Side-chain replacements in a nanobody against a Paenibacillus OmpR/PhoB-type domain

The target is an OmpR/PhoB-type domain-containing protein from Paenibacillus.

Target sequence: MNEHKIYLRENCFIDFKKSIFMKKDLPCALTQNEIRLLELLTANSGQIVTYTALLAIFYDEIESRNLHVHMSRLRKKIEEVPRKPINLLSVRGIGYILVVQDPEIQRCAK

Starting nanobody, numbered sequentially along the chain: DVQLQESGGGLVQAGGSLRLSCAASGSINSFVLMGWWRQAPGKEREFVARIFNNGDTVLADSVKGRFTISIDSAENTLALQMNRLKPEDTAVYYCFAVKSQAYWGQGTQVTVSS

Co-folded model of the target and the binder:
Amino acid sequence: MNEHKIYLRENCFIDFKKSIFMKKDLPCALTQNEIRLLELLTANSGQIVTYTALLAIFYDEIESRNLHVHMSRLRKKIEEVPRKPINLLSVRGIGYILVVQDPEIQRCAK
Amino acid sequence: DVQLQESGGGLVQAGGSLRLSCAASGSINSFVLMGWWRQAPGKEREFVARIFNNGDTVLADSVKGRFTISIDSAENTLALQMNRLKPEDTAVYYCFAVKSQAYWGQGTQVTVSS
């Protein structure tokens, strides 16, 4: 049950069971491919996921440009400001990394 | 690092069956997805099947109903059961696995005689 929801930042989470991203109180529907991309990215949170790993979600021969379109669409759904992402970051020439904002670290500075 | 090794290839008559296995050097449960691609001589690689760690599977249309993909966590292997083989299934079959990177095996030859 709890493994179906993954928070990217305060009050913003992926609900894998419902295939939505909750942006505070606003649900945004996710496609099957977007869910599978997020499953891969969240399983590797904080680590770079290479282009070839991300392209393995798709079964057709894939160009790098097609992947970037999918990532741009995903950012429009999950980021507050898609042009200035804080969760889904590009690592030029290598891949993408999903960075989770940990509210515990922000509130309890050690 | 991750190493993948295919086995189970060989020569089989049309209509026959073969079972391919893929052994991983690390825990197979650590991968988000695994699968099989194939490449016939002079052709581009062709997707065959993949399985996600939640059990969901996707098969290429050309093999649906004939091939089955599965993971055996106890044996730490990925399997491809190939039934009702046709000469057009002749290819080198490659295992692949995905975590943060994509990993490929060396391939195993499957030859289907008419």
């Amino acid at each position: 049950m709890n493994e179906h929801k993954i928070y990217l930042r305060e009050n913003c989470f992926i609900d894998f069971k419902k295939s939505i991203f909750m942006k505070k109180d606003l649900p945004c529907a996710l496609t099957q491919n977007e869910i599978r991309l997020l499953e891969l990215l969240t399983a590797n949170s904080g680590q770079i996921v290479t282009y070839t790993a991300l392209l393995a979600i798709f079964y057709d021969e894939i160009e790098s440009r097609n992947l970037h379109v999918h990532m741009s669409r995903l950012r429009k759904k999950i980021e507050e400001v898609p042009r200035k992402p804080i969760n889904l970051l590009s690592v030029r020439g290598i891949g993408y990394i999903l960075v989770v904002q940990d509210p515990e670290i922000q509130r309890c500075a050690k | 690092d991750v190493q993948l090794q295919e086995s189970g290839g060989g020569l089989v008559q049309a209509g026959g069956s073969l079972r391919l296995s893929c052994a991983a050097s690390g825990s197979i449960n650590s991968f988000v997805l695994m699968g099989w691609w194939r490449q016939a001589p002079g052709k581009e690689r062709e997707f065959v099947a993949r399985i996600f760690n939640n059990g969901d599977t996707v098969l290429a249309d050309s093999v649906k109903g004939r091939f089955t993909i599965s993971i055996d966590s106890a044996e730490n292997t990925l399997a491809l059961q190939m039934n009702r083989l046709k000469p057009e299934d002749t290819a080198v079959y490659y295992c692949f696995a995905v975590k943060s990177q994509a990993y490929w095996g060396q391939g195993t030859q499957v030859t289907v005689s008419s």

All structures and effects on binding described here are computed rather than measured.

The first mutant combines L33I in CDR1 with S100T in CDR3. Binder L33 only grazes target A56 and I57, while binder S100 makes backbone hydrogen bonds with target T50. Binding after the two replacements is predicted to be weaker, and the starting design is kept. The mutant cannot be placed reliably on the target, so its contacts offer no explanation.

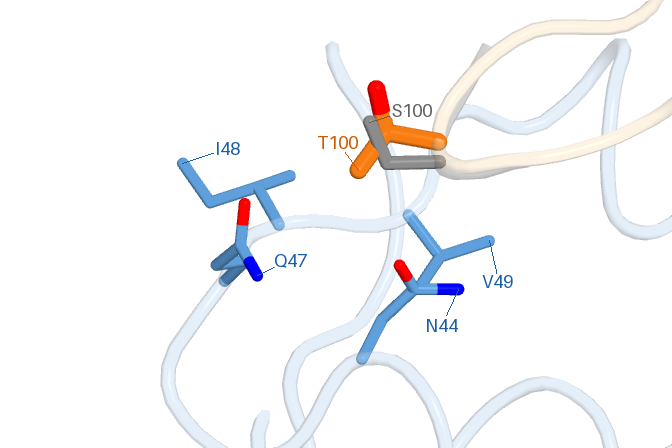
Binder replacement S100T, with the old side chain in gray, the new one in orange, and target N44, Q47, I48 and V49 in blue. Each close-up shows one of several predicted models, with close polar atoms joined by dashes; the text follows the consensus of the predictions, so the two can differ.

N54D changes a CDR2 residue that lightly touches target E39. Following this replacement, the nanobody is expected to bind more weakly than the starting design. No dependable pose emerges, but a new carboxylate near that glutamate would plausibly be repelled.

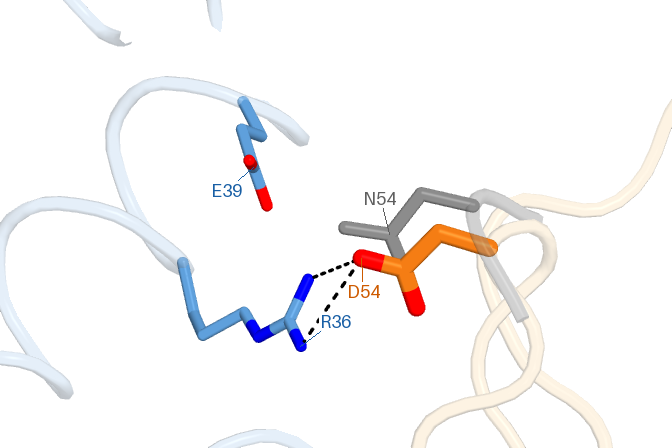
Binder replacement N54D with target R36 and E39.

L33T is paired with A102S, changing the leucine near target A56 and I57 and a CDR3 alanine that rests on target T52. Set against the starting design, this mutant comes out far behind in predicted affinity. Its binding geometry is uncertain. Both replacements put hydroxyls where nonpolar side chains may be preferred, although their effects cannot be separated.

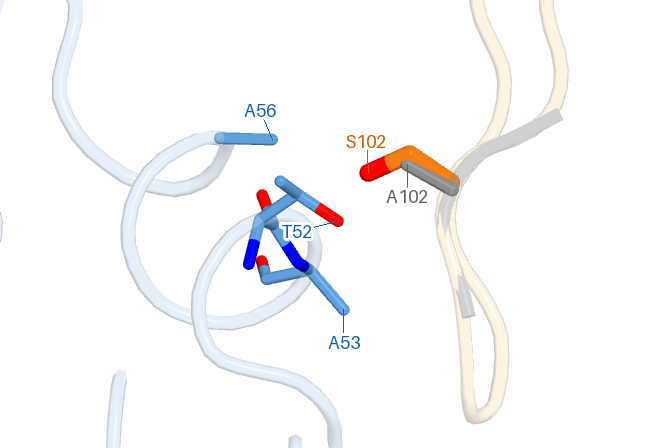
Binder replacement A102S with target T52, A53 and A56.

The next mutant carries D56E and S100A. Binder D56, in CDR2, forms a salt bridge with target R36, and binder S100 bonds to target T50. In the prediction, the pair likely leaves complex formation about unaffected, and neither is carried forward. Binder E56 keeps the salt bridge and adds a hydrogen bond to target Q32, while binder A100 keeps the backbone bonds and also engages target N44. The serine hydroxyl appears dispensable, and the added contacts bring no evident gain.

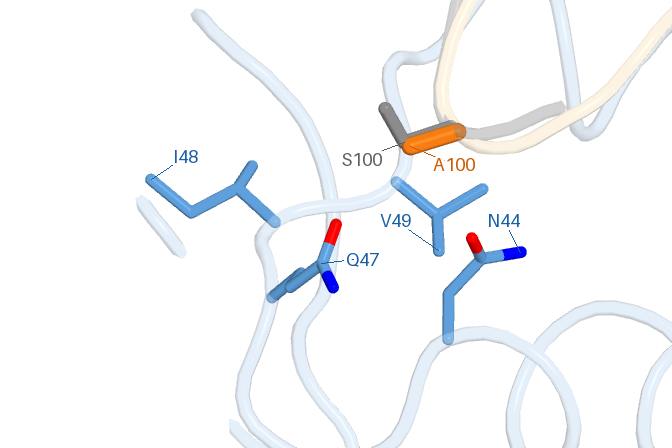
Binder replacement S100A with target N44, Q47, I48 and V49.

V58K and A102I alter a CDR2 valine with no persistent target contact and the alanine against target T52. Together they greatly enhance predicted affinity, and this mutant becomes the best design so far. Binder K58 lies against target D60 and forms a salt bridge with it, while binder I102 reaches both T52 and Y59 of the target. Binder L33 and the framework residues W37 and F47 gain packing against target A56, Y59 and D60, respectively, although binder R50 loses a hydrogen bond to the backbone of target I57. The new charge pair and the fuller nonpolar packing may both contribute.

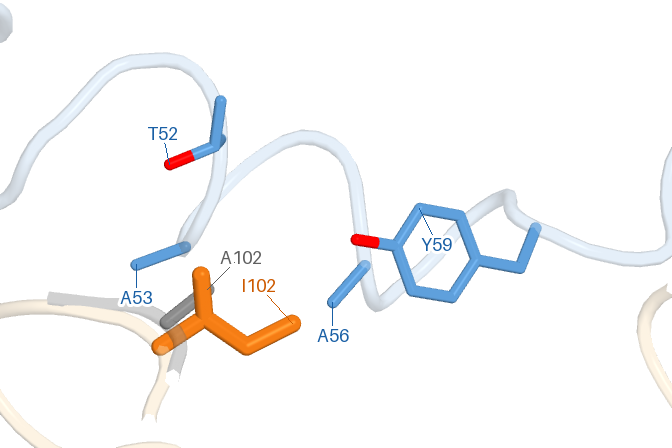
Binder replacement A102I with target T52, A53, A56 and Y59.

On this new background, R50W is combined with F96W. Binder R50, in CDR2, sits near the like-charged target R36, and binder F96, in CDR3, packs against target Y59. The replacements leave the modelled hold on the target far looser than in the best design so far. No reliable pose is obtained, but two bulky indole rings may be more than this part of the interface can accommodate.

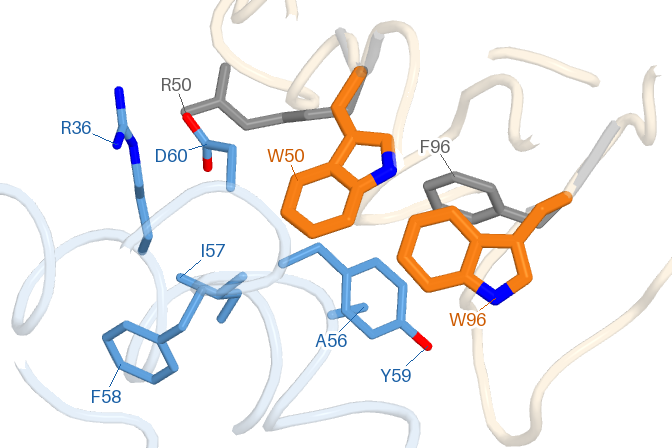
Binder replacements R50W and F96W, laid onto the earlier design's pose, with target R36, A56, I57, F58, Y59 and D60.

L33Y alone replaces the leucine that now packs against target A56. Predicted binding after this change is far weaker. Binder Y33 hydrogen-bonds to the backbone of target A53 and I57 and contacts target A56 and I57, and binder R50 regains its bond to that backbone. However, binder F52 loses target I57, and binder F96 and I102 both lose target Y59. The larger ring seems to make its own contacts at the expense of more valuable packing nearby.

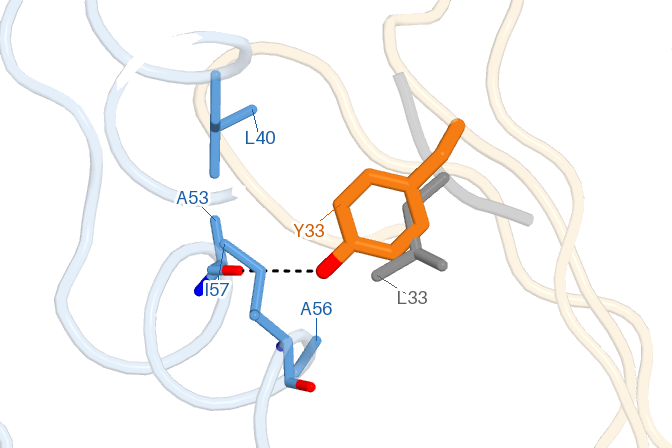
Binder replacement L33Y with target L40, A53, A56 and I57.

F52Q and I102R change a CDR2 phenylalanine lying against target R36 and I57 and the isoleucine touching target T52 and Y59. Following these replacements, the nanobody is predicted to bind much more weakly. The new contacts cannot be assigned with confidence. Exchanging two hydrophobic side chains for polar ones probably sacrifices packing and raises the cost of shedding water.

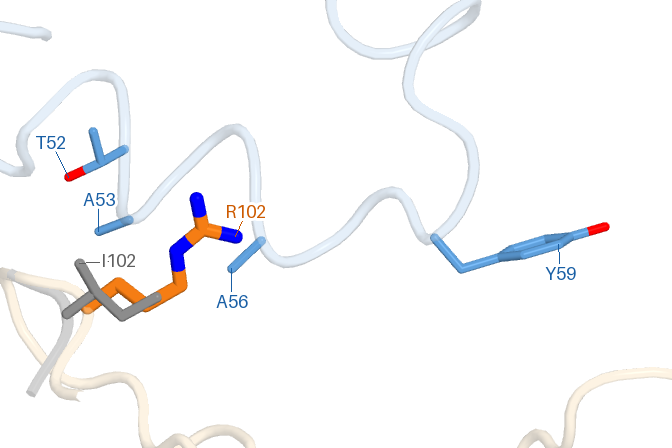
Binder replacement I102R with target T52, A53, A56 and Y59.

F96L shortens the CDR3 side chain that rests against target Y59. The computed affinity of this mutant comes out behind that of the best design so far. Binder L96 makes no lasting contact with the target, and binder I102 also loses its contact with target Y59. The phenyl ring thus appears both to reach the tyrosine and to support the neighboring packing.

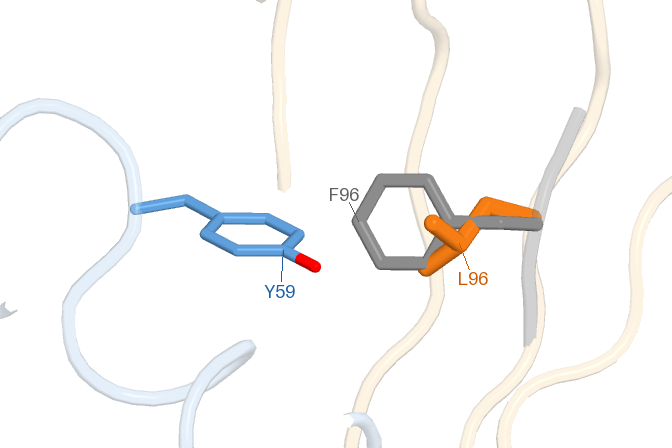
Binder replacement F96L with target Y59.

V32L and F52I alter a CDR1 valine that contacts target L40 and the phenylalanine beside target R36 and I57. The pair is predicted to strongly disfavor complex formation. No trustworthy structure is available to show which replacement matters. Both new residues are nonpolar, which suggests that hydrophobicity alone is insufficient and that shape counts at one or both sites.

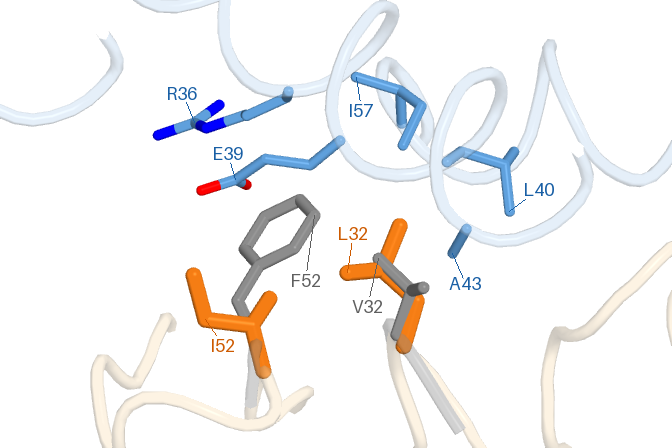
Binder replacements V32L and F52I with target R36, E39, L40, A43 and I57.

R50Q puts a neutral amide in place of the arginine near target R36. This replacement sharply reduces predicted affinity. The mutant has no well-defined pose, and the arginine's contacts do not explain the loss, since removing a like charge might have been expected to help. One possibility is that its attraction to the acidic target loop bearing D60 and E61 outweighs the local repulsion.

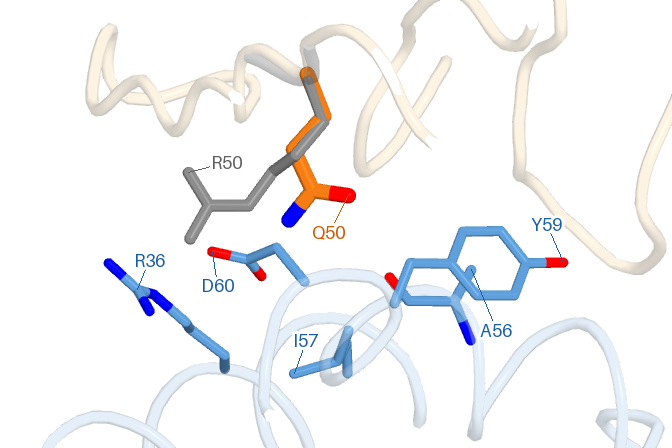
Binder replacement R50Q, laid onto the earlier design's pose, with target R36, A56, I57, Y59 and D60.

K99I and S100W change adjacent CDR3 residues. Binder K99 only brushes target L40, N44, V49 and A53, while binder S100 here makes backbone hydrogen bonds with target N44 and T50 and packs against the former. The replacements leave the predicted hold on the target much looser. Binder I99 makes a backbone hydrogen bond to target N44, and binder W100 keeps the bonds to target T50 while lying against target N44, Q47 and T50. These contacts do not account for the decline.

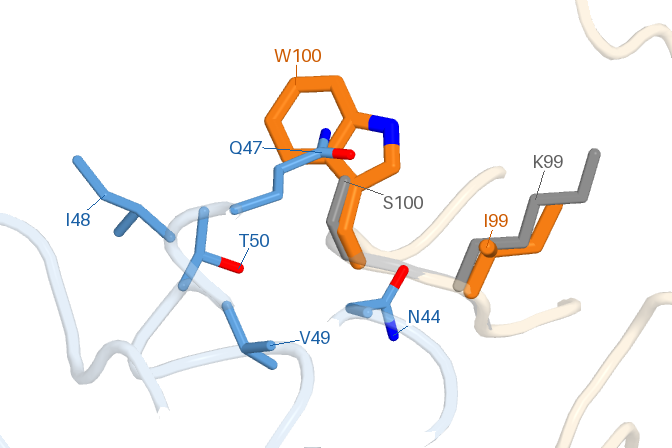
Binder replacements S100W and K99I with target N44, Q47, I48, V49 and T50.

Further along CDR3, Q101D is combined with I102V. Binder Q101 has only marginal contact with target T50 and A53, and binder I102 touches target T52 and Y59. Binding after these replacements is predicted to be stronger, and both join K58 in the best design so far. Binder D101 packs against target T50 and hydrogen-bonds to target T50 and T52, while binder V102 settles against target T52 and A53. A short carboxylate is a good acceptor for threonine hydroxyls, which may explain the gain, although the valine could share the credit.

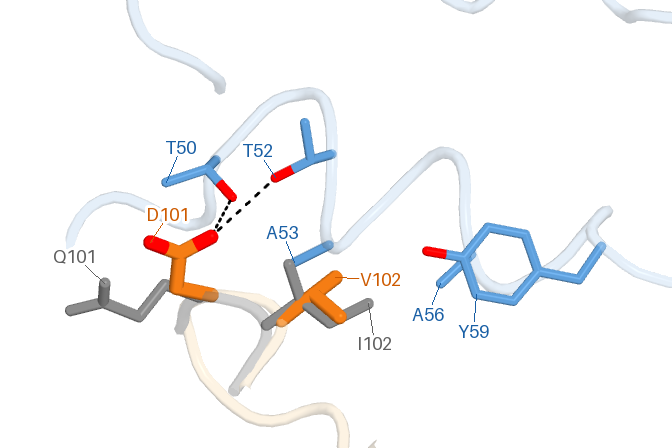
Binder replacements I102V and Q101D with target T50, T52, A53, A56 and Y59.

V32Y enlarges the CDR1 residue that contacts target L40. Following this replacement, the nanobody is expected to bind more strongly, and the mutant becomes the best design so far. Binder Y32 spreads across target R36, E39, L40 and I57, with hydrogen bonds to E39 and the backbone of R36. Elsewhere, binder R50 and K58 gain salt bridges to target E61, and the lysine also bonds to the backbone of target D60. Tyrosine probably suits this mixed helical surface because its ring covers nonpolar atoms while its hydroxyl finds polar partners.

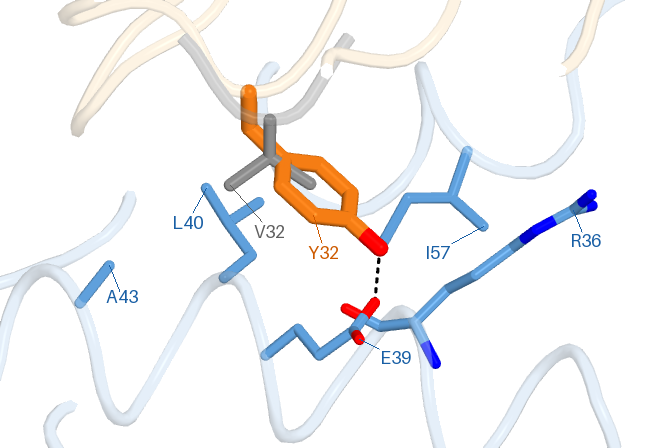
Binder replacement V32Y with target R36, E39, L40, A43 and I57.

L33G and R50H change the leucine on target A56 and the arginine now paired with target E61. Set against the best design so far, this mutant comes out far behind in modelled affinity. Binder G33 has no stable contact, and binder H50 lies against target Y59 without the salt bridge. Binder W37 and F47 also lose their packing against target Y59 and D60, respectively. The loss of either the nonpolar contact or the positive charge could be responsible.

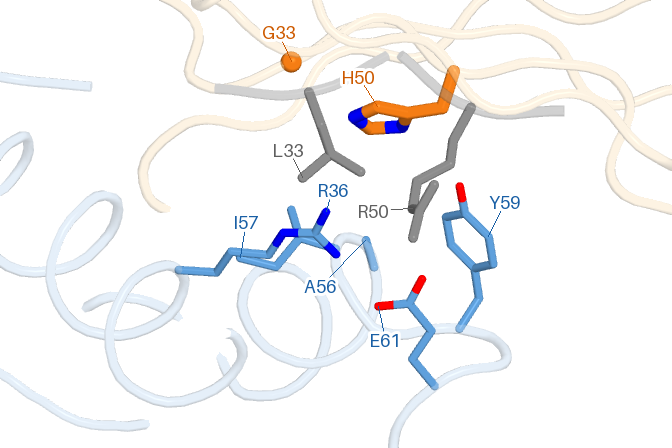
Binder replacements R50H and L33G with target R36, A56, I57, Y59 and E61.

K99H and S100G replace the lysine that skims target L40, N44, V49 and A53 and the serine bonded to target T50. By the prediction, they likely disfavor complex formation by a wide margin. Binder H99 gains hydrogen bonds to target N44, binder G100 retains only the backbone-to-backbone bond with target T50, and binder K58 loses its bond to the backbone of target D60. Glycine may make the loop too flexible. The lysine may also matter more than its contacts suggest, since both mutants lacking it fare poorly.

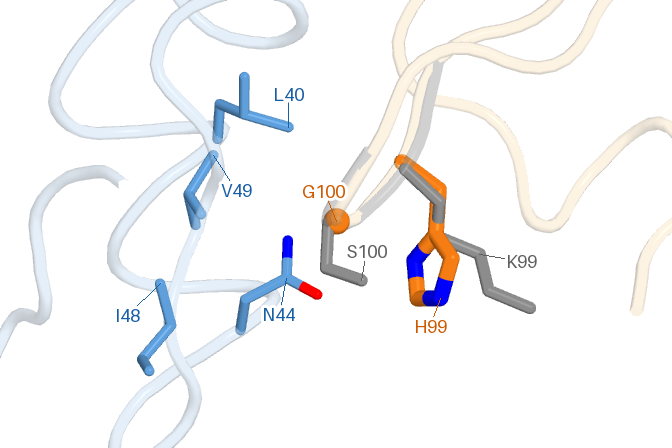
Binder replacements S100G and K99H with target L40, N44, I48 and V49.

L33M and D56S alter the leucine against target A56 and the aspartate paired with target R36. Together they reduce predicted affinity. Binder M33 preserves the leucine's contact, whereas binder S56 no longer engages the target. Binder R50 and K58 both lose their salt bridges to target E61, with the arginine turning to target D60. Lost charge pairing is a plausible cause, although an effect of the methionine is not excluded.

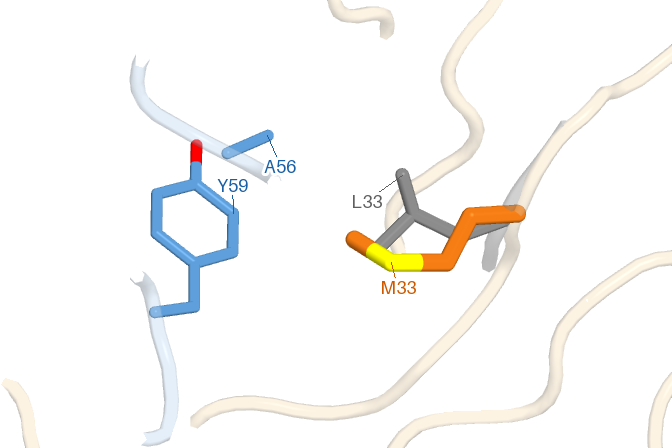
Binder replacement L33M with target A56 and Y59.

Y32I and S100A replace the tyrosine spanning target R36, E39, L40 and I57 and the serine bonded to target T50. They leave the computed hold on the target looser than in the best design so far. Binder I32 keeps much of the packing but lacks the hydrogen bonds and the contact with target I57, and the salt bridges to target E61 disappear. Binder A100 retains the backbone bonds. Because S100A was part of an earlier, roughly neutral mutant, losing the tyrosine is the likelier cause.

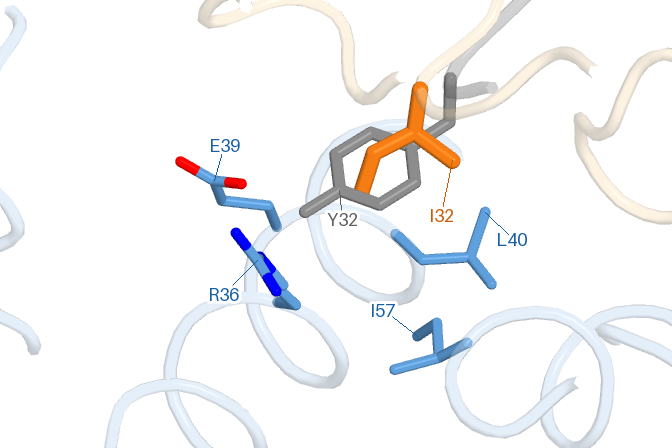
Binder replacement Y32I with target R36, E39, L40 and I57.

The best design overall carries V32Y, V58K, Q101D and A102V, and is predicted to bind far more strongly than the starting nanobody, with a confidently modelled interface.

Final sequence: DVQLQESGGGLVQAGGSLRLSCAASGSINSFYLMGWWRQAPGKEREFVARIFNNGDTKLADSVKGRFTISIDSAENTLALQMNRLKPEDTAVYYCFAVKSDVYWGQGTQVTVSS

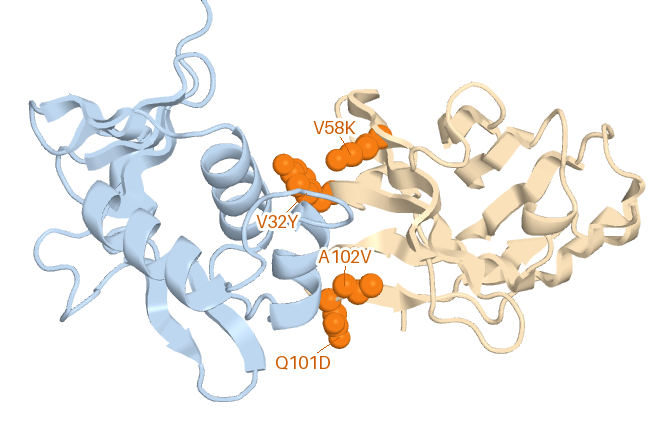
The whole final complex, with the target in pale blue, the binder in pale orange, and side chains that differ from the start as orange spheres.

The predictions favor a binder that covers the target's nonpolar surface and pairs with the charges around it. On the target helices, they favor tyrosine at binder position 32, able to both pack and hydrogen-bond, with binder L33 on target A56, binder F52 on target R36, and binder V98 on target L40 and A53. The binder aromatics W37, F47 and F96 gather around target Y59. Positive side chains at binder positions 50 and 58 suit the target's D60 and E61 loop, and an acidic one at binder position 56 suits target R36. In CDR3, the preferred arrangement keeps K99, pairs the backbone of position 100 with target T50, offers D101 to target T50 and T52, and places a branched aliphatic residue at position 102.

The predictions disfavor tyrosine at binder position 33, glutamine at 50 and leucine at 96, as well as aspartate at 54, near target E39. Evidence from paired replacements also argues, less directly, against shrinking binder L33, removing the ring at 52, placing glycine or tryptophan at 100, or making 102 polar. Added contacts are a poor guide when they come at the cost of existing packing or charge pairs.